# Point mutations in a minibinder against ApaG

The target is the Co2+/Mg2+ efflux protein ApaG from Planctomycetota.

Target sequence: MQSSPPASSRRPACRGSESTSNGFRIAVFPTYLPDHSDPEARQFIFGYRIRIANESQITAQLLLRHWTIVDAHGRGNEVQGEGVVGQQPILRPGQSFEYSSFCPLPTAWGTMEGHYVFQREGDESIFEVPIARFYLVAPTETN

Starting binder sequence: MSREQQLKIAESIGKDLLEEVKKKYPNSPKKIEKFVKNFEKFVEMFKKTEGTAHDIDFVLPEEDQ

Modelled complex:
């Protein structure tokens, strides 16, 4: 008798994430990009789309993003950048943003997680909004 | 993966997305121009910062109602 994921996800596939903190909802939609990958060269390319929604009653500015990326061998990498979409957007109540990026991995699967750093309008206090771990999985397990 | 390989992949993904933008908004040259300008800005940022593929964002035009 094996332990397996829920019946609806028995086949390997990317698994997104969603979480809300401080009224800011982060949803991530990863996908494997076979047309850009080369498994024989251990080159697995994943796209991910992120929706950032301000469901709070405050206005805040996104200042930084931080990623932790882990491959199937447990090798980690940390990435930090300023803003998204080429700037540090200000998100008003009810406003949302979407953007996409990509993640190359040397293995057929891995994970990403991290956080955004926001600054509140008015008092300029800082808070973090977690990006819940999501899973990057190529459908084939060859190589 | 080398940074050169990452940039080639980013450019390939960007070309695919540009074709999608052109198909979705064939009569909106401003949306197409904005996509291209944003992509070129991110590629330049990648080259200058010693960063990773995560420094390149793809911002698709918003749909109008």
């Amino acid at each position: 008798m094996q332990s397996s994921p829920p019946a609806s996800s028995r086949r390997p596939a990317c698994r997104g994430s969603e979480s809300t903190s401080n009224g800011f909802r982060i949803a991530v939609f990863p996908t494997y990009l076979p047309d850009h990958s080369d498994p024989e060269a251990r080159q697995f390319i994943f796209g991910y789309r992120i929706r950032i929604a301000n469901e709070s009653q405050i206005t805040a500015q996104l200042l930084l993003r931080h990623w932790t990326i882990v491959d199937a061998h447990g090798r980690g990498n940390e990435v930090q950048g300023e803003g998204v979409v080429g700037q540090q957007p200000i998100l008003r109540p009810g406003q949302s943003f979407e953007y996409s990026s990509f993640c190359p991995l040397p293995t057929a699967w891995g994970t990403m997680e991290g956080h955004y750093v926001f600054q509140r309008e008015g008092d300029e206090s800082i808070f973090e909004v977690p990006i819940a771990r999501f899973y990057l999985v190529a459908p084939t397990e060859t190589n | 993966m080398s940074r050169e390989q990452q940039l080639k992949i980013a450019e390939s993904i960007g070309k695919d997305l540009l074709e999608e933008v052109k198909k979705k908004y064939p009569n909106s040259p401003k949306k197409i121009e904005k996509f291209v300008k944003n992509f070129e800005k991110f590629v330049e940022m990648f080259k200058k910062t010693e960063g990773t593929a995560h420094d390149i964002d793809f911002v698709l035009p918003e749909e109008d109602q």

All structures and binding changes described here come from computer predictions, and none has been measured at the bench.

1. Binder loop residue H54 hydrogen-bonds to the target's Y48, nestles against Y48, I69, V79, C103 and M112, and makes a backbone hydrogen bond with R65. What does H54I do? Prediction: The variant scores below the starting design, which remains the incumbent. No reliable bound pose emerges. Isoleucine probably cannot replace a flat ring that both fits the pocket and offers a hydrogen bond.

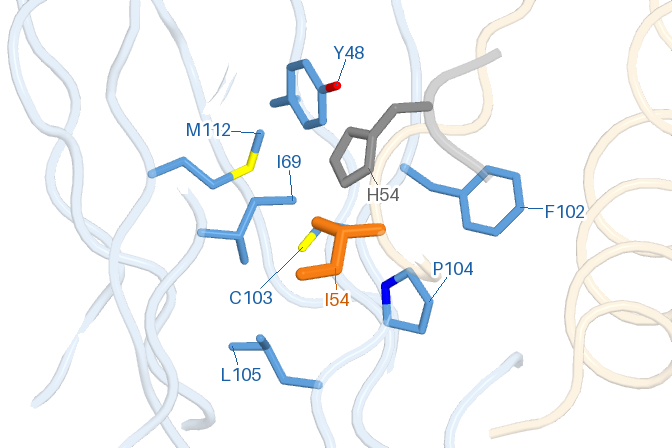
H54I, with the old side chain in gray, the new one in orange and target residues including Y48, I69 and M112 in blue. The close-ups each come from a single predicted structure, whose polar contacts are dashed; the text goes by what most predictions agree on, which may be fewer bonds.

2. Next door, the binder's A53 rests on target residues F102 and P104. How does a larger hydrophobic side chain, A53L, fare? Prediction: Predicted affinity decreases. The binder cannot be placed with confidence, and one plausible reading is that this spot has room for little more than a methyl group.

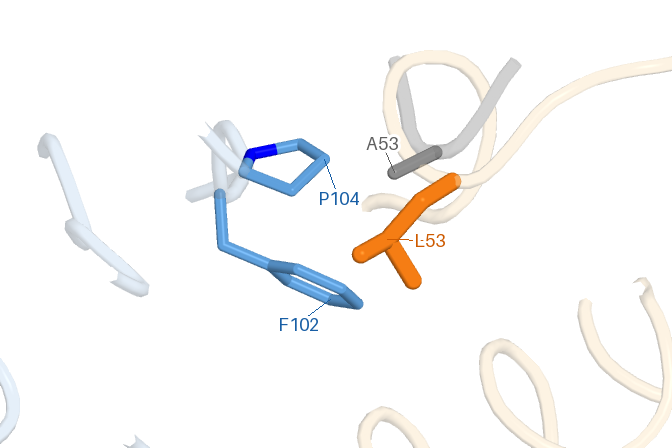
A53L beside target residues F102 and P104.

3. M45, in the binder's second helix, has no consistent contact with the target. What happens with M45Y? Prediction: Predicted binding is improved, and this variant becomes the incumbent. The tyrosine has no consistent target partner either, so the contacts do not explain the gain.

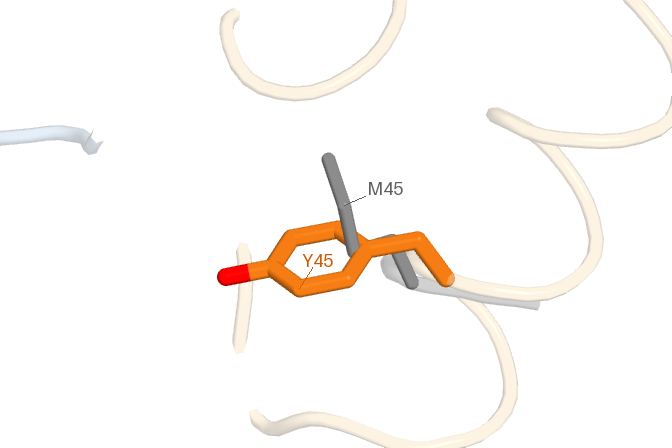
M45Y, with no target residue near enough to be drawn.

4. A10, in the binder's first helix, lies against the target's F102. What is the effect of A10I? Prediction: The variant scores far below the incumbent. Its bound pose is uncertain. Alanine likely lets the helix sit close to the aromatic ring, where a bulky, branched side chain would push it away.

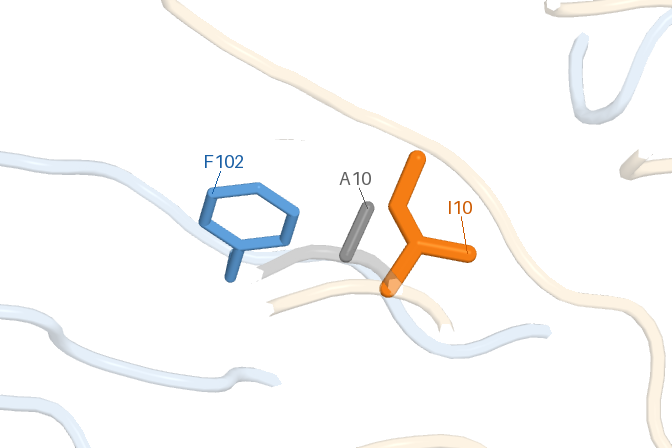
A10I next to target residue F102.

5. The neighboring binder residue, I9, presses against the target's I45 and F102. How does I9N compare? Prediction: This mutation is predicted to weaken binding greatly. There is no dependable pose to inspect, but a polar amide is presumably a poor partner for two hydrophobic side chains.

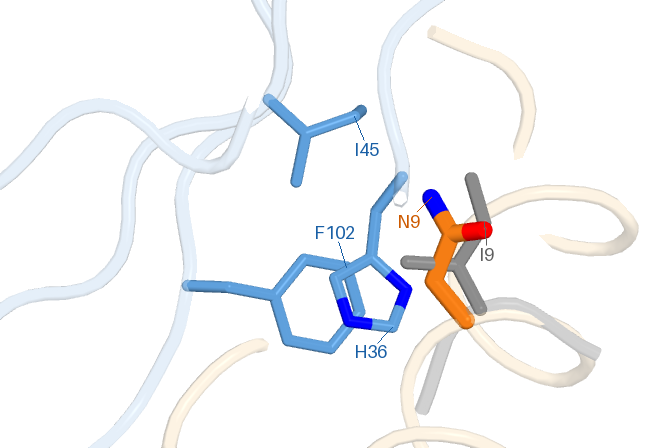
I9N with target residues H36, I45 and F102.

6. In the incumbent, binder loop residue L60 touches the target's R49, E98 and Y99, and its backbone hydrogen-bonds to that of E98. What follows from L60E? Prediction: Predicted affinity decreases sharply. The complex is too uncertain to show new contacts. Glutamate could pair with R49, but it may also be repelled by E98, and it gives up leucine's hydrophobic surface.

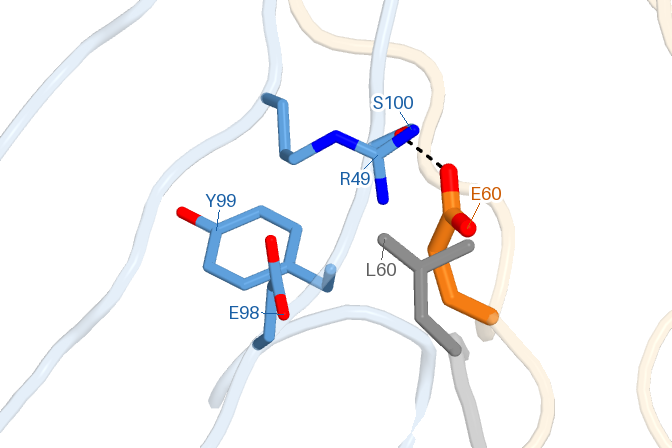
L60E with target residues R49, E98, Y99 and S100.

7. Binder loop residue D57 forms a salt bridge with the target's R65, hydrogen-bonds to the backbone of V85 and leans on Y99. What does D57I bring? Prediction: The variant is far superior by the score and becomes the incumbent, now carrying M45Y and D57I. I57 packs against the target's V84 and Y99, while the binder's D55 takes up the salt bridge with R65. The binder's F42 loses contact with target G86. The site probably prefers a hydrophobic group, since burying a carboxylate is costly and another aspartate can satisfy the arginine.

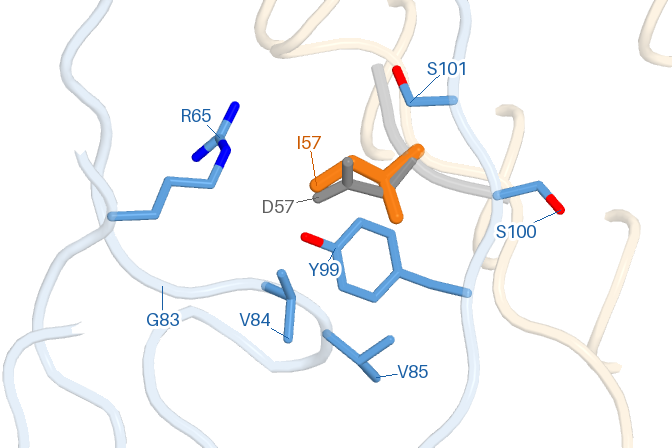
D57I among target residues including R65, V84, V85 and Y99.

8. The binder's A53 now makes a backbone hydrogen bond with target S101, besides touching F102 and P104. How does A53I do in this setting? Prediction: Predicted binding is reduced. Isoleucine still touches F102 and P104, but the bond to S101 disappears. The extra bulk may nudge the loop's backbone out of position.

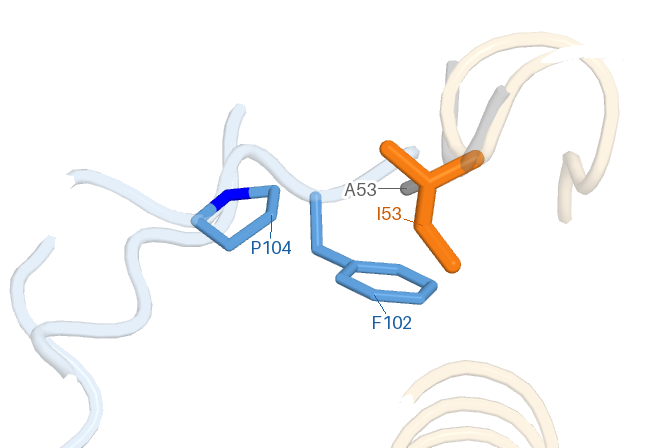
A53I against target residues F102 and P104.

9. Glutamine is polar and more flexible. What if A53Q replaces that same alanine, beside the target's S101, F102 and P104? Prediction: The variant is inferior to the incumbent by the score. Again the packing survives and the S101 bond is lost, though the binder's T52 gains a contact with target V79. With three larger residues all scoring below alanine, size looks like the constraint.

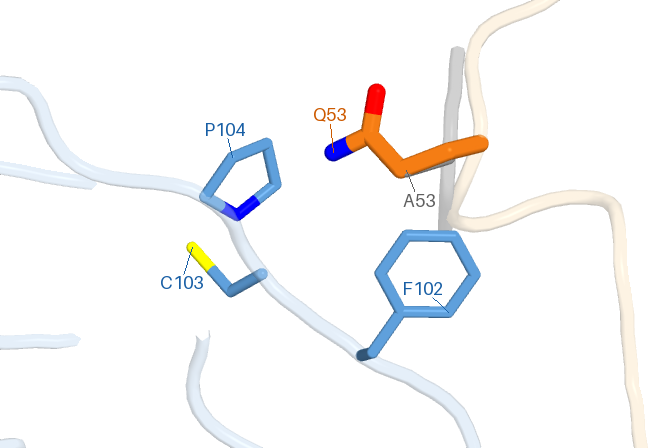
A53Q with target residues F102, C103 and P104.

10. I13, in the binder's first helix, contacts the target's L33, H36 and F102. Where does I13Q land? Prediction: It scores below the incumbent. Glutamine keeps only the L33 contact. Binder D16 loses its hydrogen bond to target H36, and binder L60 leaves target Y99. The binder's M1 and I9 pick up target I45 and H36 respectively, and binder E20 forms a salt bridge with target R49. These additions apparently cannot repay the lost hydrophobic cover over F102 and the missing hydrogen bond.

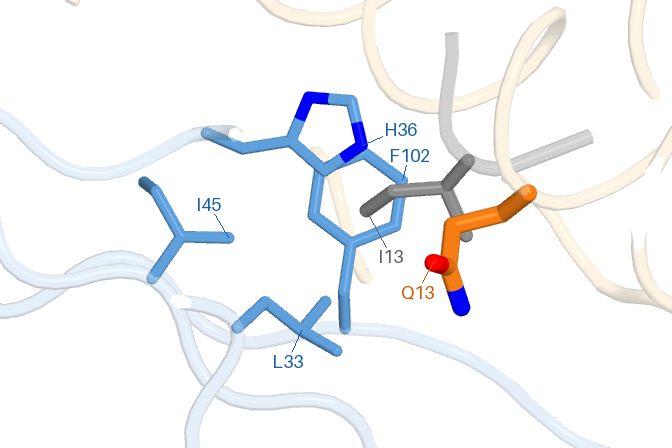
I13Q with target residues L33, H36, I45 and F102.

11. Binder I9 still sits on the target's I45 and F102. What does a ring do here, in I9H? Prediction: Predicted binding is greatly reduced. Histidine touches the same two residues, so the contacts alone do not account for the drop. Taken with I9N, it suggests that this patch wants an aliphatic side chain and tolerates polar atoms poorly.

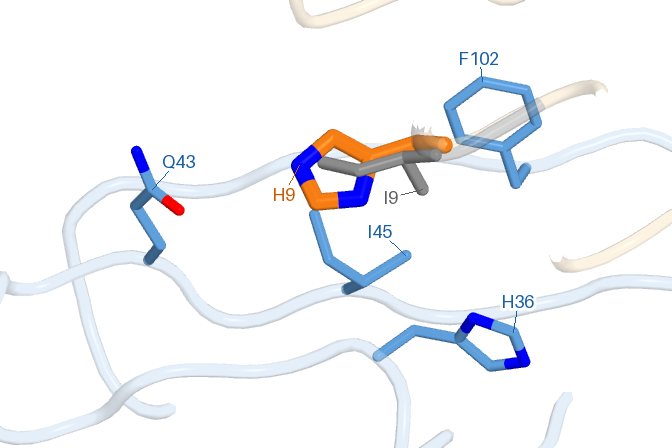
I9H with target residues H36, Q43, I45 and F102.

12. Binder loop residue F58 pairs backbone to backbone with the target's S100 and lies across S100 and S101. What is the result of F58T? Prediction: Predicted affinity decreases steeply. Threonine retains the backbone hydrogen bond but none of the packing. The binder's H54 also loses its packing against target Y48 and its backbone bond with R65, and binder D16 lets go of target H36. The large ring may therefore brace the interface beyond its own contacts.

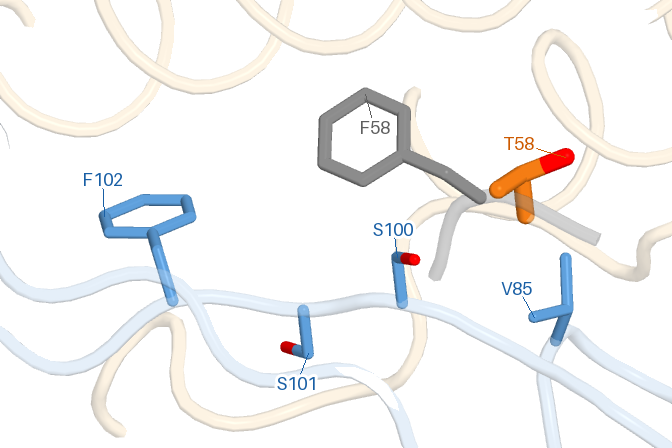
F58T with target residues V85, S100, S101 and F102.

13. The next binder residue, V59, touches the target's F97. What happens when V59G removes its side chain? Prediction: The variant is far inferior by the score. No trustworthy pose is found. Glycine offers F97 no side chain to pack against, and it probably loosens the stretch of binder that runs along the target's strand.

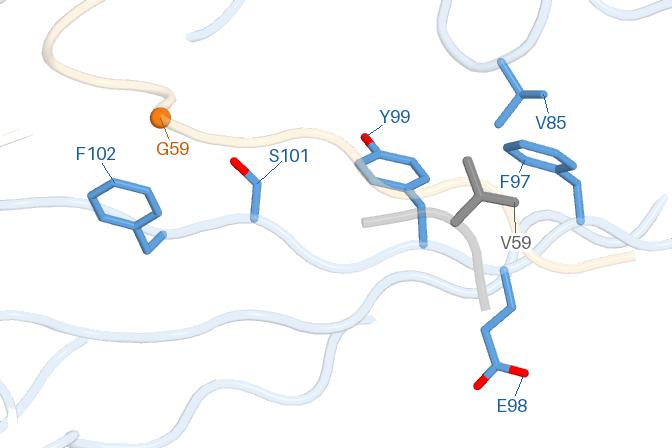
V59G with target residues including V85, F97, E98 and Y99.

14. At the binder's N-terminus, M1 lies against target residues Q43 and P104. How does M1D perform? Prediction: The mutation is predicted to weaken binding. Aspartate only grazes those two residues, likely because it is too short and too polar to cover the surface that methionine reaches.

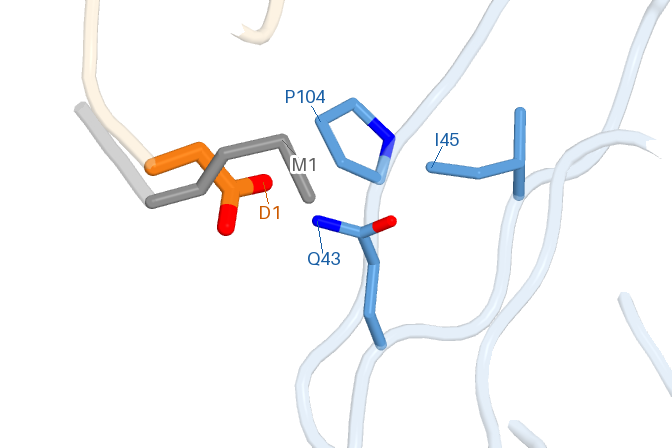
M1D with target residues Q43, I45 and P104.

15. Binder L60 still contacts the target's R49, E98 and Y99 and shares a backbone hydrogen bond with E98. What does L60D change? Prediction: The variant scores far below the incumbent. Aspartate keeps the backbone bond and forms a salt bridge with R49, but it leaves Y99 and sits against the like-charged E98. The binder's H54 also loses its contacts with target Y48 and R65. Both acidic replacements fare badly, which fits the idea that repulsion from E98 outweighs attraction to R49.

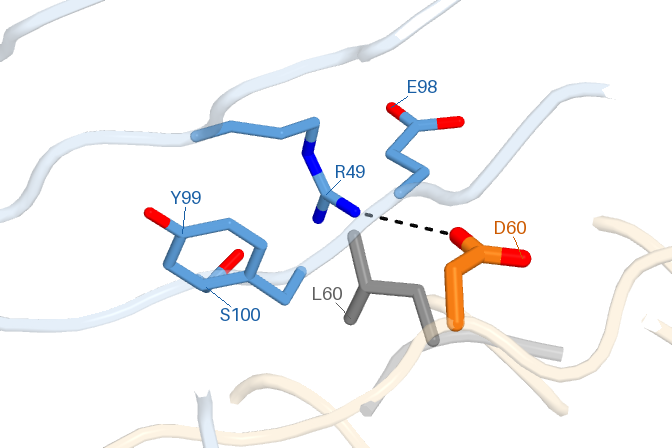
L60D with target residues R49, E98, Y99 and S100.

16. F42, in the binder's second helix, rests on the target's V85. What comes of the much smaller side chain in F42S? Prediction: Predicted affinity increases, and F42S joins M45Y and D57I in the incumbent. Serine still touches V85, binder I57 now reaches it too, and binder H54 gains a backbone hydrogen bond with target S101. Meanwhile, binder L60 loses its contacts with target R49 and E98, backbone bond included. Removing the ring may let the middle of the binding loop settle closer to the target.

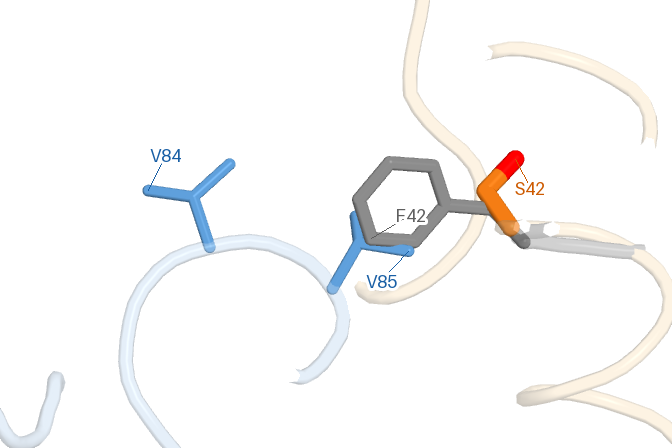
F42S beside target residues V84 and V85.

17. Q5, in the binder's first helix, only brushes the target's Q43. What difference does Q5H make? Prediction: Predicted binding is essentially unchanged, so the incumbent stays. Histidine makes the same glancing contact. Binder L60 regains its contacts with target R49 and E98, while binder H54 loses its backbone bond with target S101. Position 5 seems too peripheral for this swap to matter.

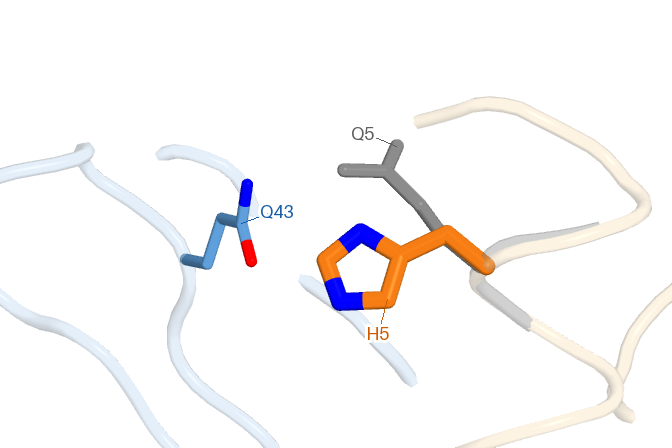
Q5H near target residue Q43.

The best design overall carries F42S, M45Y and D57I. It scores far above the starting design, and its interface is predicted with confidence.

Final binder sequence: MSREQQLKIAESIGKDLLEEVKKKYPNSPKKIEKFVKNFEKSVEYFKKTEGTAHDIIFVLPEEDQ

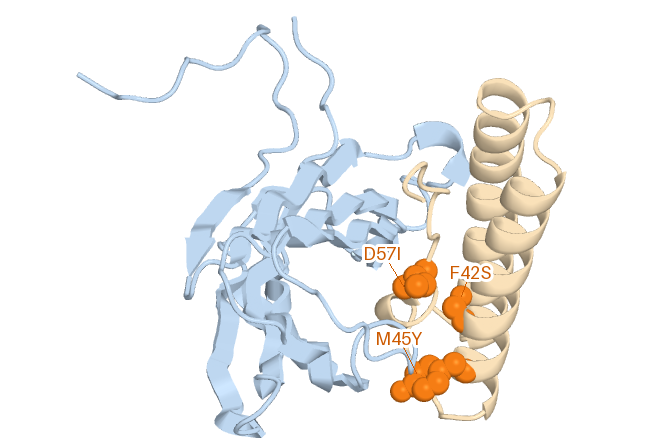
The whole final complex, with the target in pale blue, the binder in pale orange and the side chains changed by F42S, M45Y and D57I as orange spheres.

What does ApaG want from a binder? The predictions favor a loop that runs along the target's strand from F97 to C103, held by backbone hydrogen bonds to S100 and S101. Within that binder loop, they favor a small alanine at 53 and a histidine at 54, in the pocket around target Y48. Hydrophobic side chains follow: I57 against the target's V84, V85 and Y99, F58 over S100 and S101, and V59 on F97. The binder's D55 supplies the charge partner for target R65.

On the binder's first helix, the predictions favor aliphatic I9 and I13 with a small A10, all gathered around target F102, while S12 and D16 hydrogen-bond to target H36. The binder's M1 adds cover over target Q43 and P104. On the second helix, serine is preferred to phenylalanine at 42, and tyrosine to methionine at 45. In the final model Y45 lies against the target's V85 and G86, although it has no such steady contact when first introduced.

The changes to avoid, by these predictions, are extra bulk at binder positions 10 and 53, polar residues at 9 and 13, acidic residues at 1 and 60, and stripping away the side chains that fill positions 54, 58 and 59. A salt bridge is no guarantee of stronger predicted binding: aspartate makes one at both 57 and 60, and at each position a hydrophobic residue scores far above it.